Side chain swaps in a minibinder for a response regulatory domain

The target was a response regulatory domain-containing protein from Verrucomicrobiota: MTKPLALVFYENLLPGSQIINRLTDLNYRVLSFHDSYLIEDQAEREKPLVVIADLTSRKTDVCAAIKKLKENPATQHVPVLAFTSQKNVELQTAAREAGATLVASDTVILDQLPQLLEQALHLD

The starting binder, 70 residues long, was: MSEKERLLRELRRVEEKMIELAYPGGDPEEFSEEYAEEFPEEYEVWRAYRLQYRRIRRFIRAEERRERRQ

Computed backbone of the complex, before any changes:
Amino acid sequence: MTKPLALVFYENLLPGSQIINRLTDLNYRVLSFHDSYLIEDQAEREKPLVVIADLTSRKTDVCAAIKKLKENPATQHVPVLAFTSQKNVELQTAAREAGATLVASDTVILDQLPQLLEQALHLD
Amino acid sequence: MSEKERLLRELRRVEEKMIELAYPGGDPEEFSEEYAEEFPEEYEVWRAYRLQYRRIRRFIRAEERRERRQ
């Protein structure tokens, strides 16, 4: 049985590692990485079902990476589920403006990952 | 290769995954209730690919509409 692929970018071990464990329990293959500049190239090469992106980054501009993914004709159909702290309202807004399919808090993505995955795939 | 051609190739790849999971001789876009009860993990995986399949198809339809406007 070939399991669907999720690409997961994160810098913070929590909740990043917990999300990977939840995806594995949901029968996903996971390819994770810690450099947001790789998101576009990896999505084009690997053709994932979904990209999950930790917006909380000290080294990179994750919203710019999301925007590049959505501007690329080869990857614009791949849904992006972005997450960050509930308190980071500016970052949540920027991610939506960059083209993230859904934006969730750390707590919501951990608690509702199956529902969010389905929703991201269903939304246009 | 055009954007539509890339999407069609990806759609075919996803369809192949659905065929691998579907009950033999059945419609790959359908998964029987009896088979889902017996193989719940296979059903879960098939359902994820079906969502991906439908999403790619929507993007193909959007690309076709853009071509007609030109």
């Amino acid at each position: 049985m070939t399991k669907p692929l999720a690409l997961v970018f994160y810098e913070n071990l929590l909740p990043g590692s917990q999300i990977i464990n939840r995806l594995t329990d949901l029968n996903y293959r996971v390819l994770s990485f810690h450099d947001s500049y790789l998101i576009e190239d990896q999505a084009e090469r690997e053709k994932p079902l979904v990209v999950i992106a930790d917006l909380t980054s000290r080294k990179t501009d994750v919203c710019a990476a999301i925007k590049k993914l959505k501007e690329n004709p080869a990857t614009q159909h791949v849904p992006v589920l972005a997450f960050t702290s509930q308190k980071n309202v500016e970052l949540q807004t920027a991610a939506r403006e960059a083209g993230a399919t859904l934006v969730a808090s750390d707590t919501v993505i951990l608690d509702q990952l199956p529902q969010l995955l389905e929703q991201a795939l269903h939304l246009d | 290769m055009s954007e539509k051609e890339r999407l069609l190739r990806e759609l075919r790849r996803v369809e192949e995954k659905m065929i691998e999971l579907a009950y033999p001789g059945g419609d790959p876009e359908e998964f029987s209730e009896e088979y889902a009860e017996e193989f719940p993990e296979e059903y879960e995986v098939w359902r994820a690919y079906r969502l991906q399949y439908r999403r790619i198809r929507r993007f193909i339809r959007a690309e076709e509409r853009r071509e007609r406007r030109q």

The site ran from the target's N-terminal Met1 to Pro4, past Lys47 and Leu49, across the loop from Pro73 to Pro79, and on to Glu118 through Asp124. The binder faced it with helices 1 and 3. Every structure and binding effect here was predicted by computer, and none was measured. Each step was compared with the baseline, the best design up to that point.

We began with E10L+R55F. In helix 1, Glu10 had hydrogen-bonded to target His77 and touched Lys47. In helix 3, Arg55 had bonded to the target backbone at His77, Ala120 and Leu123. The pair was predicted to diminish binding sharply, and no reliable pose emerged. Phenylalanine cannot donate those hydrogen bonds, which was one plausible cause.

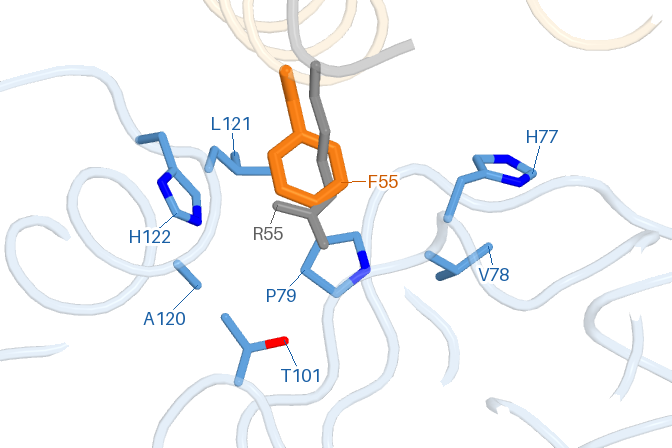
R55F near target His77, Pro79 and Leu121, with the old side chain gray, the new one orange and target residues blue. Each close-up shows one of several predicted models, with close polar atoms joined by dashes; the text goes by what most predictions agree on, which may be fewer bonds.

Step 2 was E3H+Y49T. Glu3, in helix 1, had rested on target Pro73, while Tyr49, in helix 3, had bonded to the backbone of target Thr2 and Lys3. The variant ranked far worse and could not be placed with confidence. Threonine may have been too short to reach that backbone.

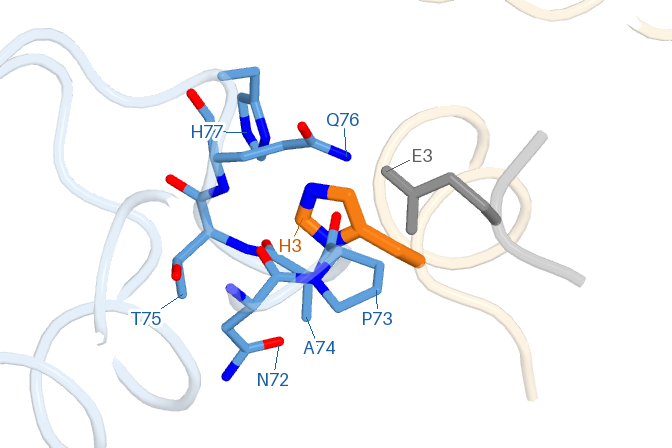
E3H, overlaid on the baseline pose, near target Pro73 and Gln76.

Next came E10Q+E42D+R47M+R58A. Besides Glu10, this altered helix 3, where Glu42 had touched target Met1, and Arg47 and Arg58 had formed salt bridges with target Glu118 and Asp124. It was a much poorer predicted binder, with no dependable pose. Losing both bridges together may have been too costly.

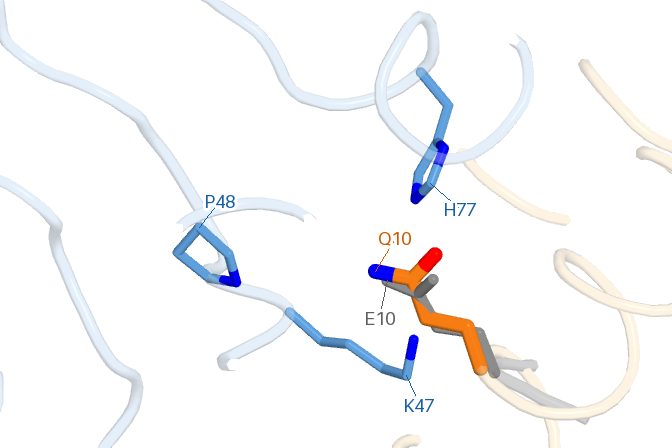
E10Q, overlaid on the baseline pose, near target Lys47 and His77.

In step 4, R6Y+F59H, helix 1's Arg6 had only grazed target Ala74, and helix 3's Phe59 had lain against target Gln76 and His77. The swaps were expected to reduce affinity greatly. The pose was too uncertain to show why.

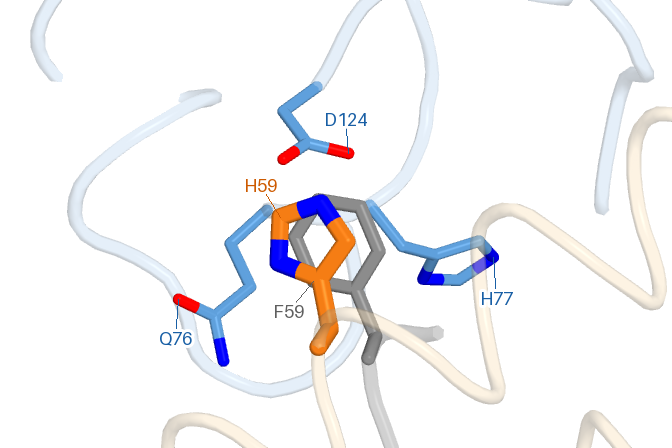
F59H near target Gln76, His77 and Asp124.

L51V+R58V followed, both in helix 3. Leu51 had leaned on target Glu118 and Leu121, and Arg58, beyond its salt bridge, had bonded to the target backbone at Leu121 and His122. This ranked far worse, without a trustworthy pose. Valine is short and favors helices less, and either trait could have mattered.

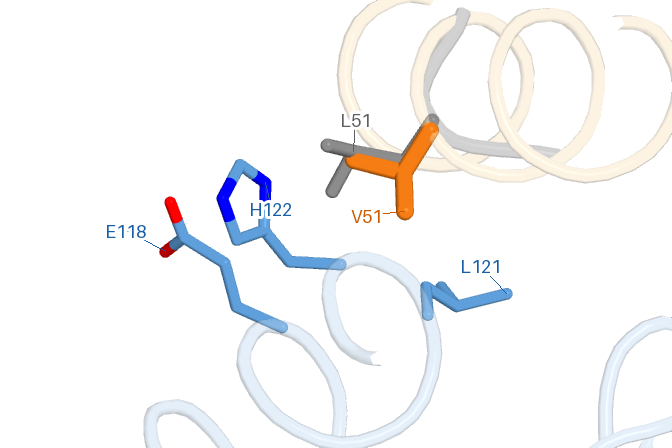
L51V, overlaid on the baseline pose, near target Glu118 and Leu121.

Step 6 was E16A+Q52Y. Glu16, in helix 1, had no lasting target contact, and Gln52, in helix 3, had touched target Leu49. The design was predicted to bind more tightly and became the baseline. Tyr52 lay against target Leu49, His77 and Leu121 and hydrogen-bonded to His77, while binder Glu10 lost its hold on that histidine. A ring between leucines, with a hydroxyl for the polar neighbor, seemed the likely source of the gain, though neither swap was tested alone.

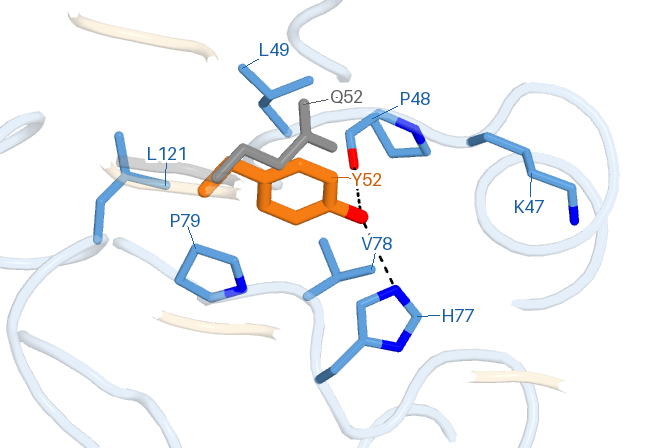
Q52Y among target Leu49, His77 and Leu121.

Then came R13E+A48T+Y49D+L51F. Helix 1's Arg13 had bonded to the backbone of target Lys47, and helix 3's Ala48 had barely reached target Pro4, Tyr28, Leu49 and Leu121. Tyr49 and Leu51 had sat on target Pro4 and Leu121, respectively. The set was predicted to diminish binding severely, leaving no credible pose. Glutamate could not supply the backbone bond, and aspartate probably suited the nonpolar patch poorly.

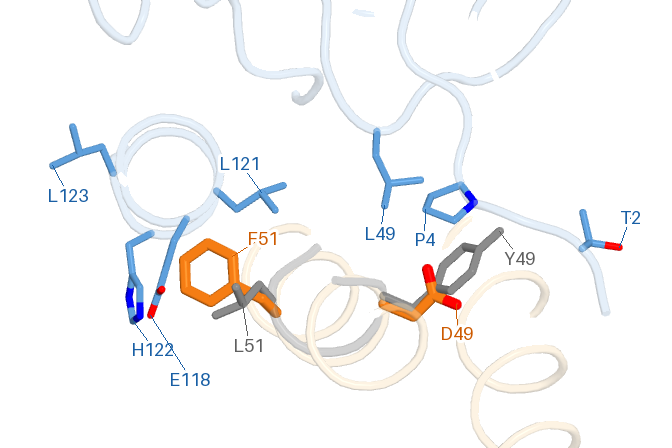
Y49D+L51F, overlaid on the baseline pose, near target Pro4, Leu49 and Leu121.

Step 8 was E3P+R6A+V45I+R58F. Glu3 had touched target Pro73 and Gln76, Arg6 target Ala74, and helix 3's Val45 target Met1 and Pro4. Arg58 had held the target's C-terminal end. The ranking was about the same, so the baseline stayed. Ala6 lost contact, but Ile45 met target Lys3, Pro4 and Asn27, and Phe58 lay on target Leu123 and Asp124. New packing may have offset the lost polar bonds.

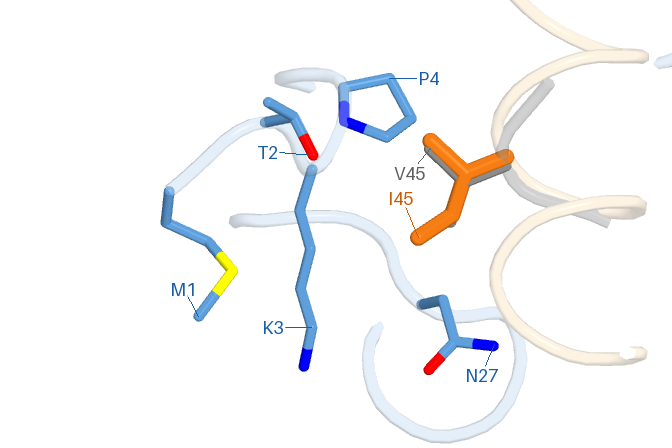
V45I near target Lys3, Pro4 and Asn27.

In L7M+E42K+A48H+R58Y, helix 1's Leu7 had touched target His77 and Glu42 target Met1. Ala48 had sat loosely near target Tyr28, and Arg58 had paired with target Asp124. The variant was predicted to bind more weakly. His48 bonded to target Tyr28 and the backbone of Pro114, but the pose shifted, and helix 1 lost packing on target Pro73, Ala74 and Lys47. The new local contacts apparently did not repay those losses.

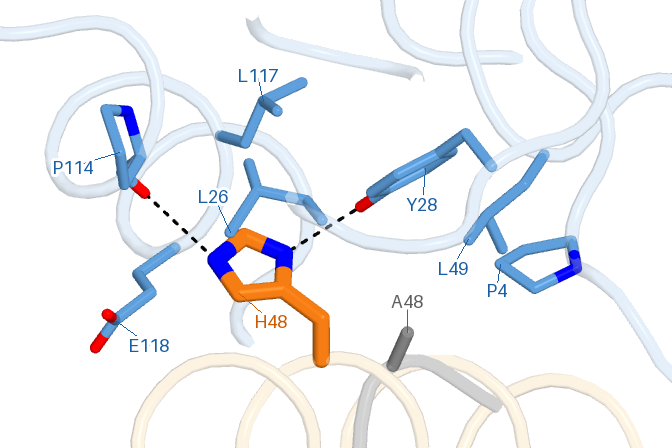
A48H near target Leu26, Tyr28 and Pro114.

Step 10 was E10L+R47Y. Glu10 by then only brushed target Lys47 and His77, and Arg47 was paired with target Glu118. The result ranked worse. Leu10 packed against both its neighbors, and Tyr47 hydrogen-bonded to target Glu118, but the salt bridge was gone. Binder Arg13 also sat close to the like charge of target Lys47, so poorer electrostatics may have outweighed the packing.

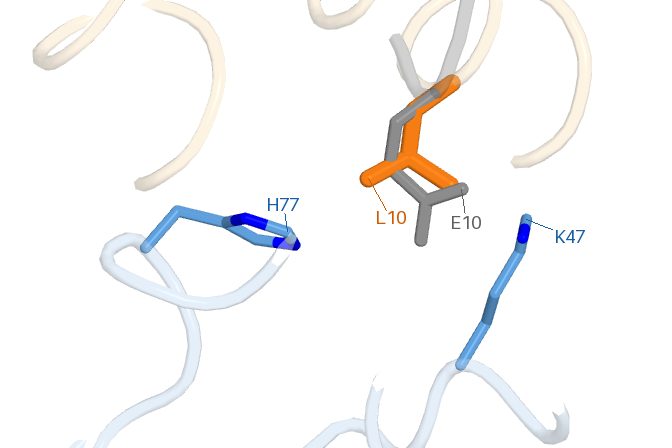
E10L beside target Lys47 and His77.

Next was E10K+E15L+K17A+A48K. In helix 1, Glu10 had lain near target Lys47, Glu15 had no steady partner, and Lys17 had bonded to target Thr2. Ala48 had faced target Pro4 and Leu49. The swaps were expected to reduce affinity substantially, and no pose was convincing. Lysines beside a target lysine and in a largely nonpolar hollow were both plausible liabilities.

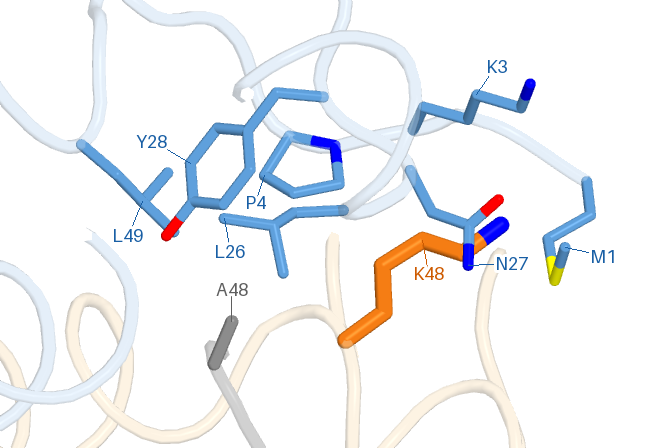
A48K, overlaid on the baseline pose, near target Pro4, Tyr28 and Leu49.

Step 12 was E3K+A48I. Glu3 had touched target Pro73 and bonded to Gln76, while Ala48 had made only glancing contact with its hollow. This was a better predicted binder and became the baseline. Binder Lys3 kept the bond to target Gln76 and packed against it, and Ile48 settled on target Pro4 and Tyr28. Binder Glu41 also gained a salt bridge to the target's Lys3. Isoleucine probably filled spare room without bringing a polar group, though the credit could not be divided.

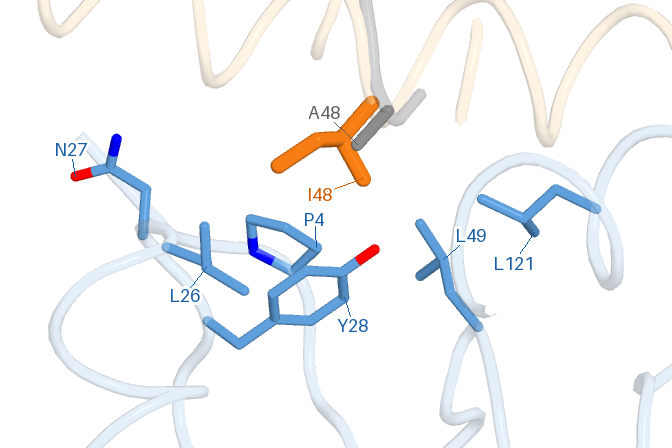
A48I near target Pro4, Tyr28 and Leu49.

L7A+R55Q came next. Leu7 had rested on target His77, and Arg55 had packed on target Pro79 and Leu121 while making its backbone bonds. The pair ranked far worse, with the binder's position unresolved. Glutamine can donate hydrogen bonds but probably lacked the reach, and alanine offered less packing surface than leucine.

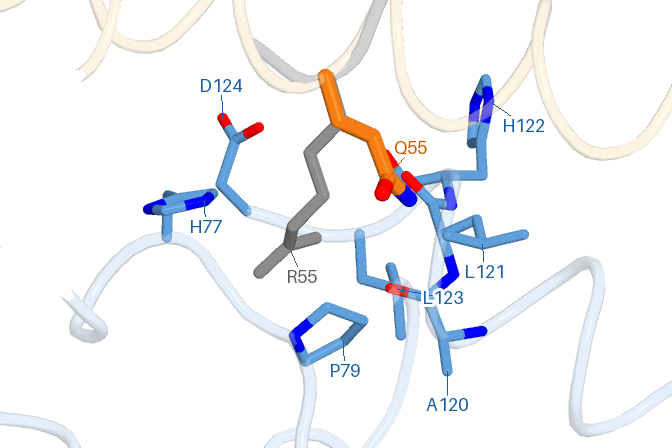
R55Q, overlaid on the baseline pose, near target His77, Ala120 and Leu123.

Step 14, R55W+R58N, changed both arginines that had bonded to the target's C-terminal backbone. It was predicted to bind far more weakly. Trp55 kept the backbone bond to target His77 and packed on Pro79, Leu121 and Leu123, but lost the bonds to Ala120 and Leu123. Asn58 made no lasting contact. Bulk apparently could not replace that polar network.

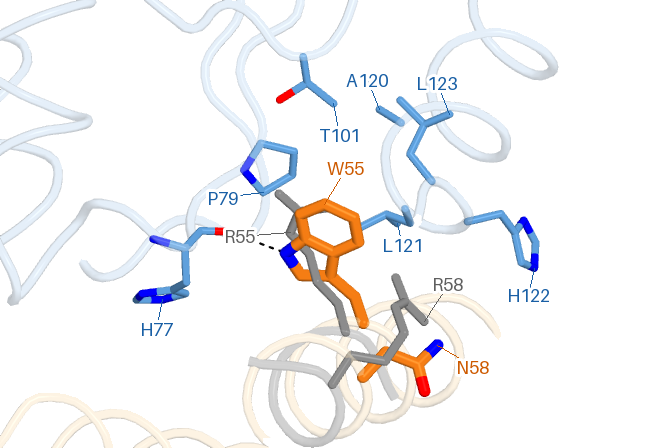
R55W+R58N near target His77, Pro79 and Leu121.

Step 15 applied R6Y+F59H again, with Arg6 now resting on target Ala74 and Phe59 on target His77. Predicted binding was essentially unchanged, and the baseline stayed. Tyr6 covered target Pro73 and Ala74, and His59 still met target His77. The contrast with step 4 suggested that the swaps adopted since then had made the interface more tolerant.

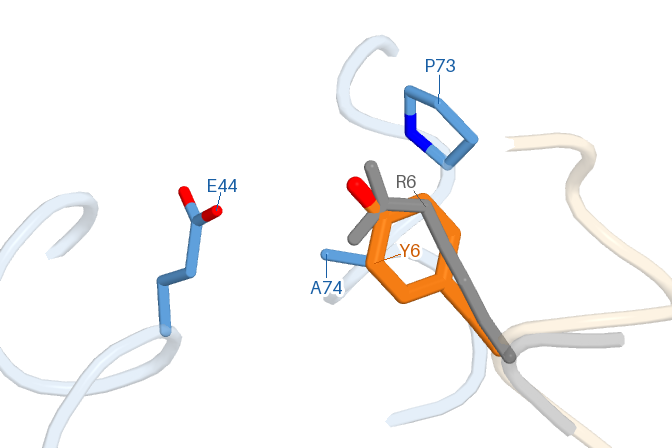
R6Y near target Pro73 and Ala74.

In Y49F+R55P, both old residues had hydrogen-bonded to the target backbone, Tyr49 at Thr2 and Lys3, and Arg55 at His77, Ala120 and Leu123. The variant was a far poorer predicted binder and had no reliable pose. Neither new side chain could make those bonds, and proline probably disturbed helix 3 too.

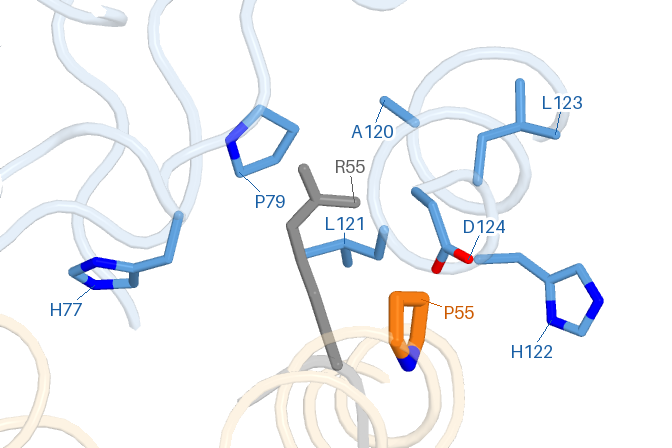
R55P, overlaid on the baseline pose, near target His77, Pro79 and Leu121.

Step 17 was K17I+Y23E+R50K+R69A. Lys17 had touched target Thr2, while Tyr23, in a loop, and Arg50 and Arg69, in helix 3, had no steady target contacts. The set was predicted to boost binding and became the baseline. Ile17 still lay on target Thr2, and binder Tyr49 gained packing on target Lys3. Such small contact changes did not clearly explain the gain.

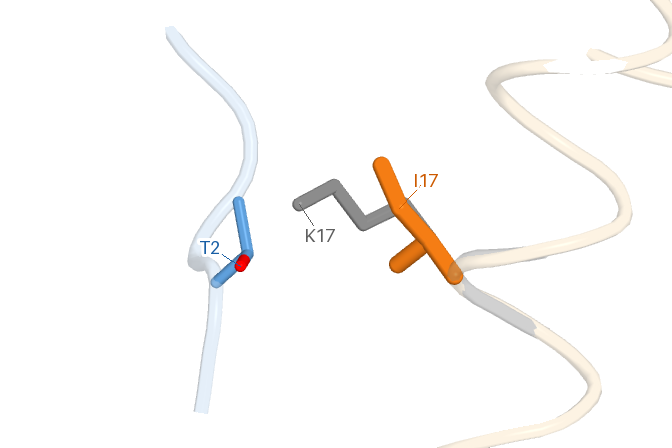
K17I beside target Thr2.

Then came Y49Q+L51S. Tyr49 had bonded to the target's N-terminal backbone and packed on its Lys3, Pro4 and Leu49, and Leu51 had touched target Glu118 and Leu121. The design ranked about level and was not adopted. Gln49 kept the bond to target Thr2, and Ser51 still touched target Leu121. Binder Arg55 gained a backbone bond to that leucine, which may have helped compensate. Neither large side chain appeared essential on this baseline.

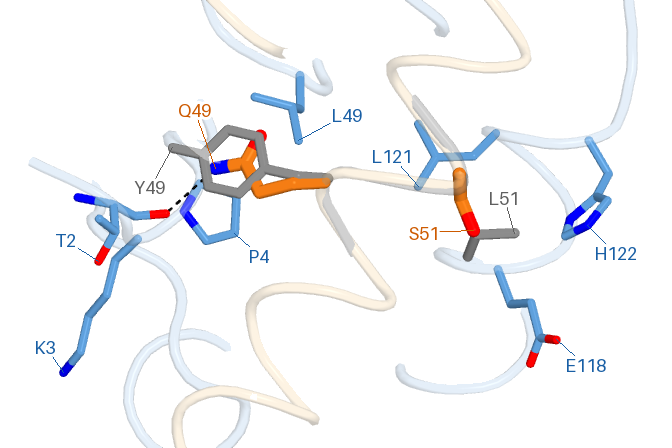
Y49Q+L51S near target Thr2, Pro4 and Leu121.

Step 19 was E10D+Y49L+R55Q+R58F. Glu10 had skimmed target Lys47 and His77, Tyr49 had held the target's N-terminal backbone, and both arginines its C-terminal backbone. The swaps were expected to reduce affinity greatly. The binder took a different pose, in which none of the new residues kept a steady contact. Removing hydrogen bonds at both ends of the site probably released it.

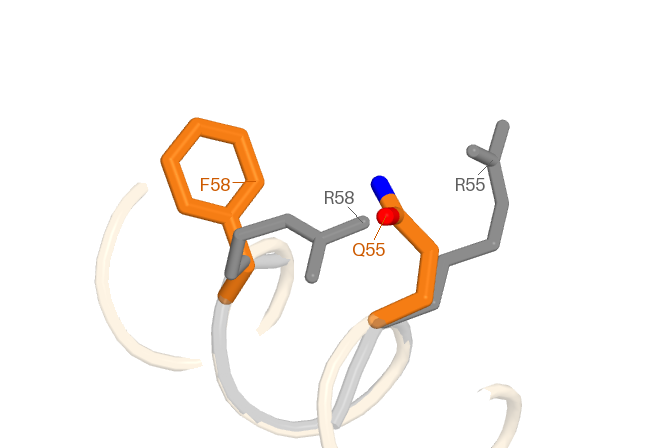
R55Q+R58F, with the old binder overlaid on the new pose and no target residue close enough to draw.

The best design came from step 17 and carried E3K+E16A+K17I+Y23E+A48I+R50K+Q52Y+R69A. It ranked far better than the start, with a confidently predicted interface: MSKKERLLRELRRVEAIMIELAEPGGDPEEFSEEYAEEFPEEYEVWRIYKLYYRRIRRFIRAEERRERAQ

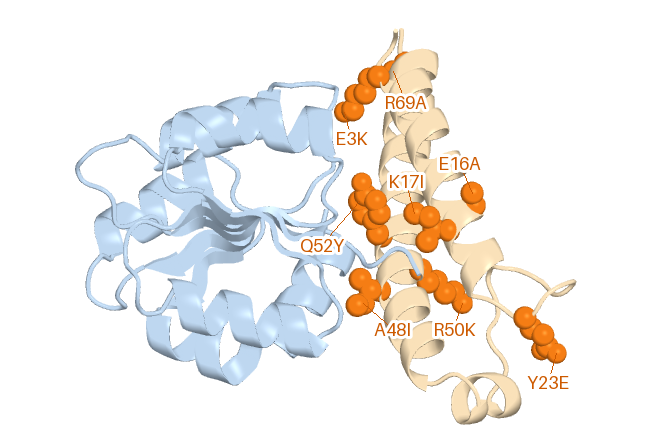
The final complex, with the target pale blue, the binder pale orange and side chains that differ from the start as orange spheres.

So what did this target want? The predictions favored an interface carried by helix 3, with arginine at binder position 55 bonding to the target backbone at His77, Ala120 and Leu123. Every variant replacing it ranked far worse, though each carried other swaps. They also favored tyrosine at 52 against target Leu49, His77 and Leu121, isoleucine at 48 against target Pro4 and Tyr28, and a side chain at 49 able to bond to target Thr2, whether tyrosine or glutamine. Arg47 and Arg58 supplied salt bridges to target Glu118 and Asp124, although phenylalanine at 58 was tolerated in one combination. On helix 1, the favored design kept Lys3 and Leu7 on the target's Pro73 to His77 loop, Arg13 on target Lys47 and Ile17 on target Thr2. With the caution that swaps always came in groups, the predictions argued against polar or charged residues at 48, against losing the backbone bond at 49, and most consistently against giving up Arg55.